The starting design was a nanobody modelled against a putative DnaA homologue from Ichthyocystis. It sat over the end of a target helix and the loop following it, using all three CDRs and part of the framework. All structures and binding outcomes here came from computational predictions of the complex, with nothing measured.

Target sequence: MQQSILDISTGCKLTLGNFFVGQNKELVESINNIRGESFSSLGLYLFGAPGCGRTHLLLASIQGVSNTAYIDAVKDKHLRTKIGSSNIIAIDNIDRLSPGGQIKLFNWFNRASQQRIRFILSGNKAPLFMRLREDLRTRVATLLAFPVHPLSDDQKVEVVKKYAQDRGINLKESTVIYLLNHVDRNLSNLIDWLNRLDHLSLSKKKNITAHFVRAAIESQKSQDVVD

Starting nanobody: DVQLVESGGGLVQAGGSLGLSCAASGTIIRIFSMGWYRQAPGKQREMVATSYSDGAAYYADSAKGRFTISRDNAKNTVYLQMNSLKPEDTAVYYCNYLAKTSSGVYRNYWGQGTQVTVSS

With each chain numbered sequentially (no antibody scheme), binder F32, L98 and Y106 gathered around target L59. Binder Y37 and Y52 hydrogen-bonded to target Q63, while binder N108 reached the backbone of target I62, G64 and V65.

The first mutant changed T to H at position 50 in CDR2, where the threonine only grazed target Q63. For binding to the target, this edit was predicted to be detrimental. No reliable pose emerged, so I can only suspect that the rigid imidazole ring was too bulky beside Q63.

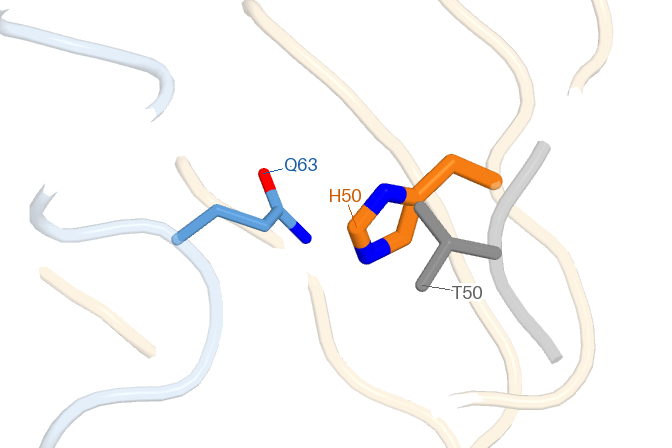
T to H at position 50 near target Q63, with the old side chain gray, the new one orange and target residues blue. Each close-up shows one of several predicted models, with close polar atoms joined by dashes; the text counts only contacts that most of the models share.

The next mutant made two CDR3 edits, L to F at position 98 and N to M at position 108. L98 had rested against target L59, I62 and Q63, and N108 had supplemented its backbone bonds with one to target T68. After these edits, the binder showed a large loss in predicted affinity relative to the starting design. It could not be placed with confidence. Methionine lacks the amide behind those hydrogen bonds, and phenylalanine may have crowded the helix, but the effects were not separated.

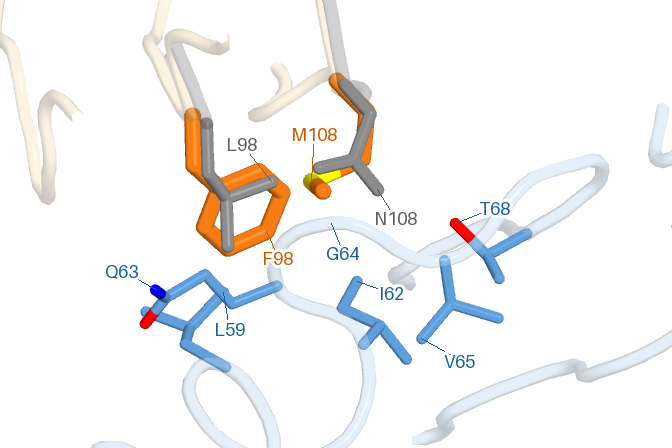
L to F at position 98 and N to M at position 108, overlaid on the earlier pose with target L59, I62 to V65 and T68.

In CDR1, I to V at position 29 came with F to E at position 32. I29 had no lasting contact, whereas F32 lay against target H56, L59 and A60. If I had to sum up the prediction, it'd be much worse. The pose was uncertain. Putting a carboxylate on a largely nonpolar patch seemed the likelier problem, though neither edit was tested alone.

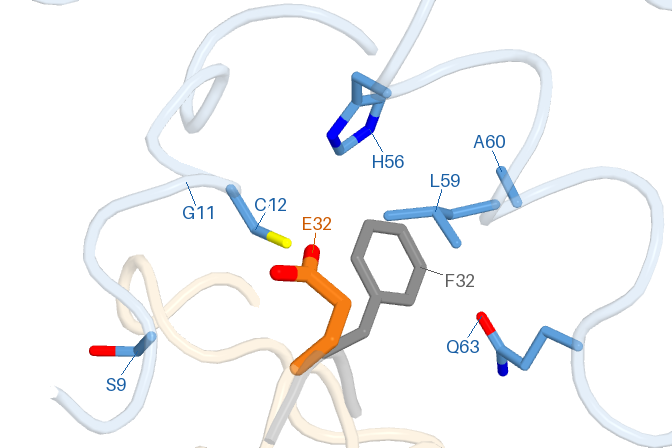
F to E at position 32, overlaid on the earlier pose near target H56, L59 and A60.

Another mutant combined F to Y at position 32, on that same patch, with S to I at position 53, a CDR2 site without a steady partner. Following these edits, the binder was expected to bind about as strongly as before, and the starting design stayed. In a shifted pose, Y32 still touched target H56 and L59 and bonded to the H56 backbone, but left A60. I53 found no partner. The new bond may have offset the lost packing.

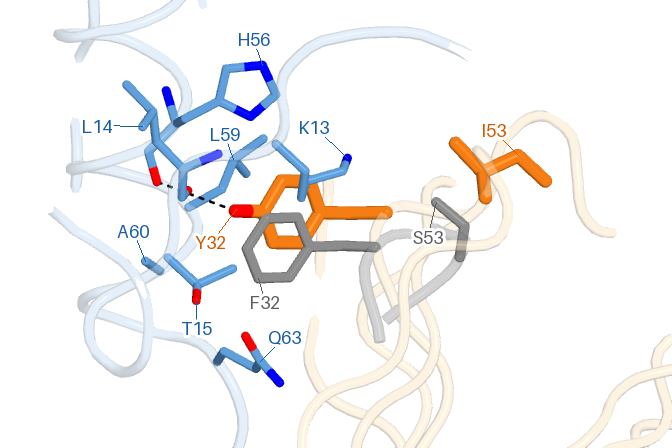
F to Y at position 32 and S to I at position 53, with target residues including H56, L59 and A60.

Next came T to S at position 50 and D to N at position 54, both in CDR2. T50 had brushed target Q63, and D54 had a backbone hydrogen bond with target R167. For modelled binding, the pair was beneficial, and it became the best design so far. The nanobody shifted, and N54 made its backbone bond with target Y163 instead. Target Q63 gained hydrogen bonds from binder S50 and S33 and packing from Y52, while losing its bond to Y37. The smaller serine may have let Q63 settle in, although either edit could have contributed.

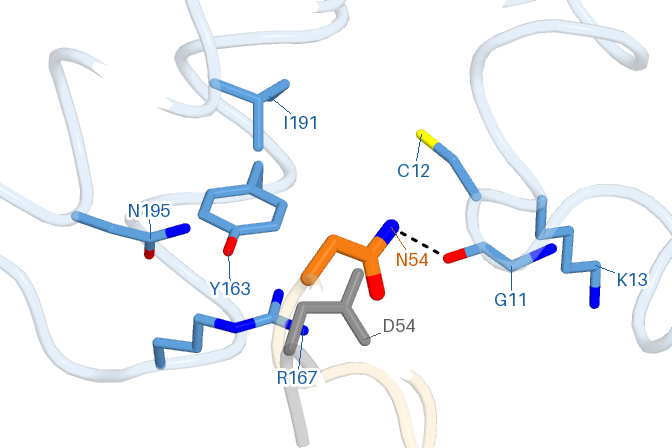
D to N at position 54, with target residues including Y163 and R167.

On that background, F to L at position 32 was paired with R to Q at position 107 in CDR3. F32 still covered the target helix, and R107 bonded to the backbone of target K82. The binder showed a large drop in computed affinity against the best design so far. With no trustworthy pose, I could not tell whether losing the ring, the arginine or both was responsible.

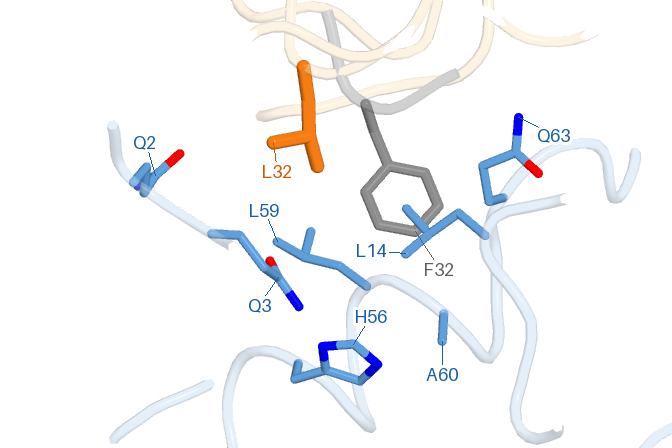
F to L at position 32, near target H56, L59, A60 and Q63.

The following mutant changed Y to T at position 58 in CDR2 and R to Y at position 107. Y58 had leaned on target G11, and R107 had its bond to target K82. In a word, the prediction was better, and both edits were kept. The pose moved, Y107 packed against target A69, and binder G104 gained a backbone-to-backbone hydrogen bond with target D72. T58 had no consistent contact at this stage. Together the edits may have seated CDR3 more snugly along the target strand.

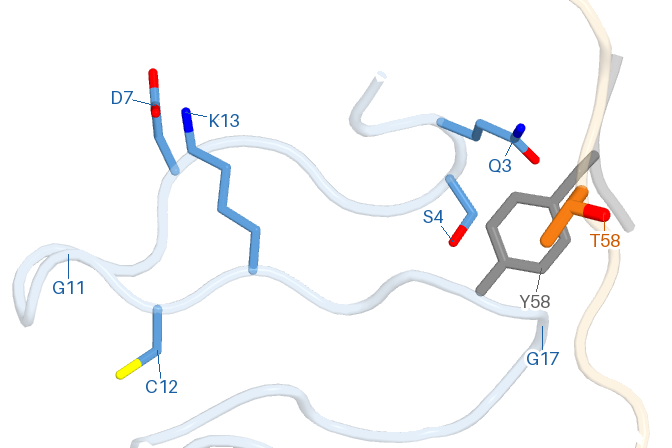
Y to T at position 58, with target residues including Q3, D7 and G11.

Then came K to E at position 100, a CDR3 residue that by now made no steady contact. Following this edit, the binder was predicted to bind more strongly, and it became the best design so far. E100 had no steady partner either, so contacts did not explain the gain. The lysine had been near target K75 in the starting design, which suggested a longer-range benefit from reversing the charge.

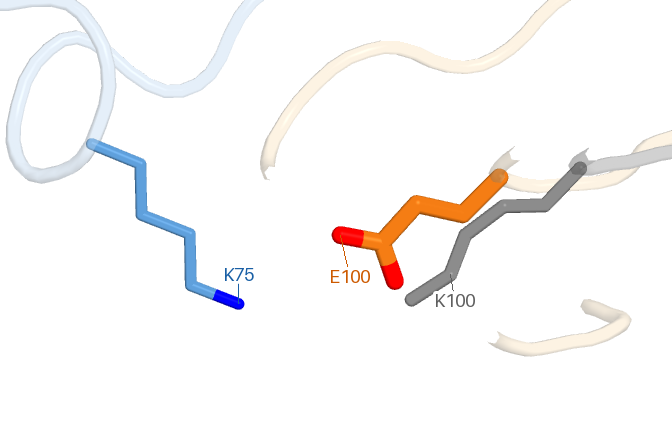
K to E at position 100, with target K75.

Two CDR3 edits followed, N to Q at position 96 and G to M at position 104. N96 had skimmed target Q63 and G64, and G104 held the backbone bond to target D72. For predicted binding, the combination was strongly detrimental. In the altered pose, Q96 touched target G64, and M104 lay against target K75 and D76 without the D72 bond. Losing that bond was a plausible cause, but Q96 could have shared the blame.

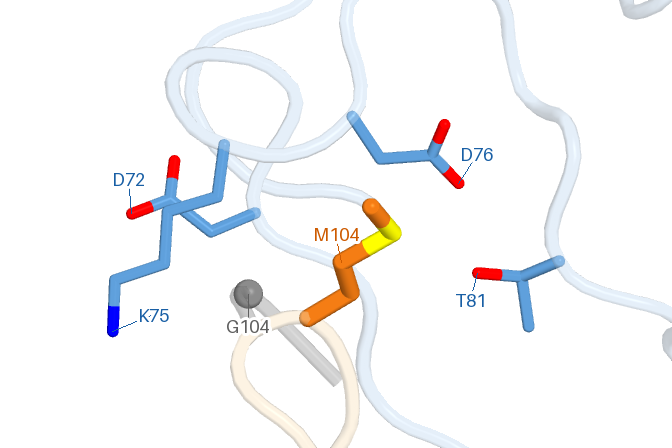
G to M at position 104, with target D72, K75, D76 and T81.

G to N at position 104 was tried alone, again replacing the glycine paired with target D72. After this edit, the binder lost predicted affinity relative to the best design so far. The pose shifted, N104 met target K75 and D76, and the D72 bond vanished, though binder Y107 gained one to the target K82 backbone. Both replacements broke the same pairing, so glycine's small size or backbone freedom probably enabled it.

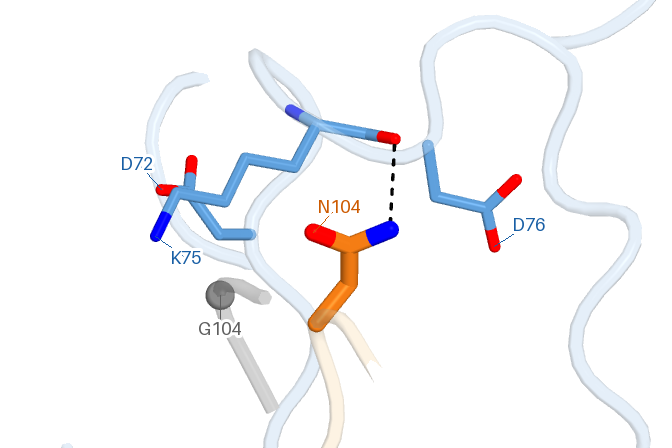
G to N at position 104, with target D72, K75 and D76.

S to R at position 53 replaced a CDR2 serine that still had no regular partner. My word for the computed result would be neutral, and the edit was not kept. Although the pose moved, arginine made no lasting contact. As with isoleucine earlier, the side chain apparently lay outside the working interface.

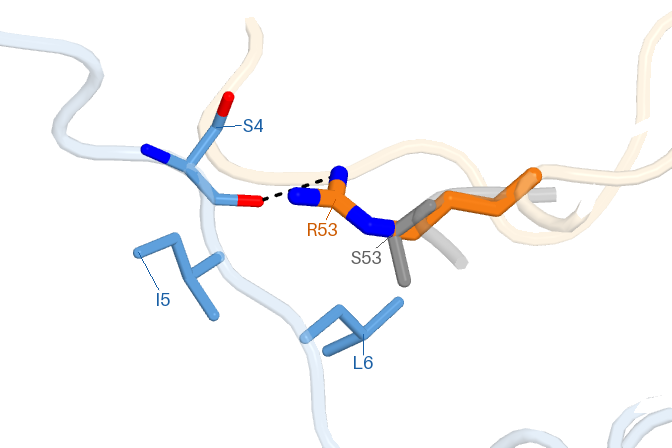
S to R at position 53, with target S4, I5 and L6.

Another mutant joined S to H at position 50 with N to F at position 96. S50 had hydrogen-bonded to target Q63, and N96 had lightly touched target Q63 and G64. Following these edits, the binder was expected to bind more weakly. Both rings pressed on Q63, and F96 also on G64, but the pose shifted and the serine's bond disappeared. Binder S33 and N108 also lost their packing on Q63 and G64, respectively. Crowding seemed likely, consistent with the earlier histidine at 50.

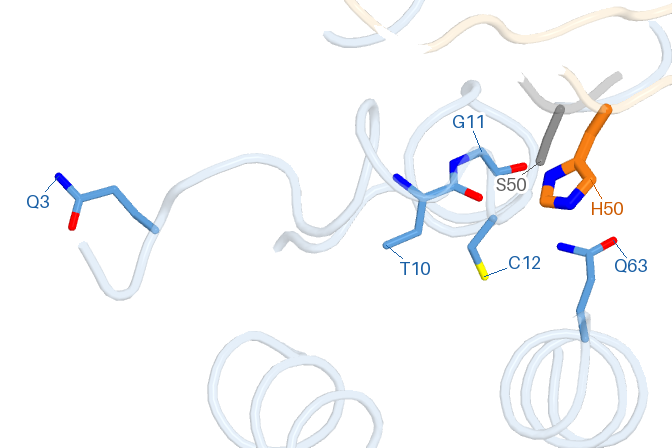
S to H at position 50, with target residues including Q3 and Q63.

N to D at position 54 was then combined with Y to W at position 106 in CDR3. N54 no longer had a stable contact, while Y106 lay against target L59 and Y70 and paired with the Y70 backbone. For modelled binding, these edits were neutral, and neither was carried forward. Despite a shift in pose, W106 preserved those contacts and D54 only grazed target K13, suggesting room for a larger ring at 106.

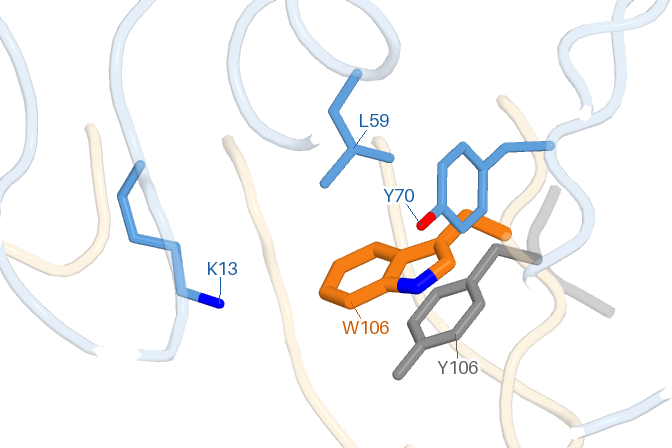
Y to W at position 106, with target K13, L59 and Y70.

Y to F at position 106 removed the hydroxyl from that same ring against target L59 and Y70. The binder showed parity in predicted affinity with the best design so far, so tyrosine stayed. F106 kept the packing and the backbone bond, implying that the hydroxyl added little.

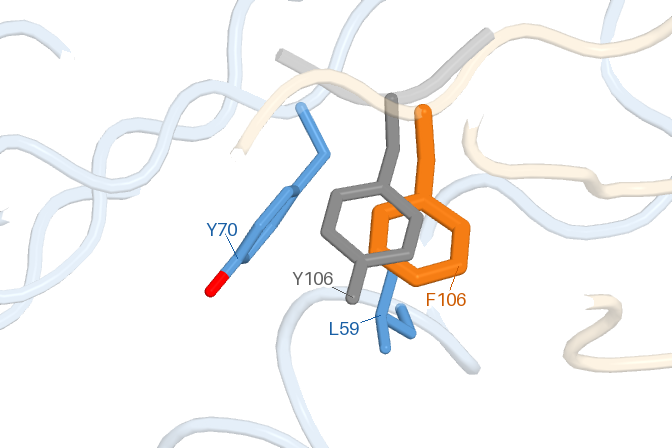
Y to F at position 106, with target L59 and Y70.

The overall best design carried T to S at position 50, D to N at 54, Y to T at 58, K to E at 100 and R to Y at 107. It had a confidently modelled interface and was predicted to bind far better than the start.

Final nanobody: DVQLVESGGGLVQAGGSLGLSCAASGTIIRIFSMGWYRQAPGKQREMVASSYSNGAATYADSAKGRFTISRDNAKNTVYLQMNSLKPEDTAVYYCNYLAETSSGVYYNYWGQGTQVTVSS

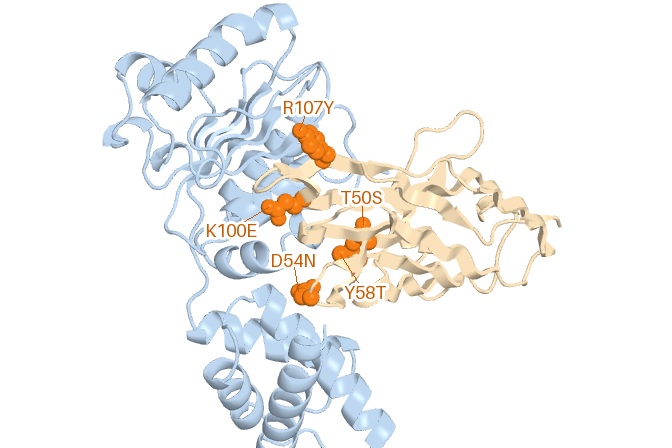
The final complex, with the target pale blue, the binder pale orange and side chains that differ from the start as orange spheres.

Overall, the predictions favored covering target L59 with aromatic rings at binder positions 32 and 106 and leucine at 98. Around target Q63 and G64, they favored hydrogen bonding from the binder's small S33 and S50, along with Y52 and N108. Along the target strand from A69 to D72, they favored backbone pairing through binder G104 and Y106, with Y107 packed alongside, and they preferred glutamate to lysine at binder position 100. They argued against bulk at 50 and side chains at 104 and, less certainly because those edits came in pairs, against giving up the ring at 32 or the amide at 108.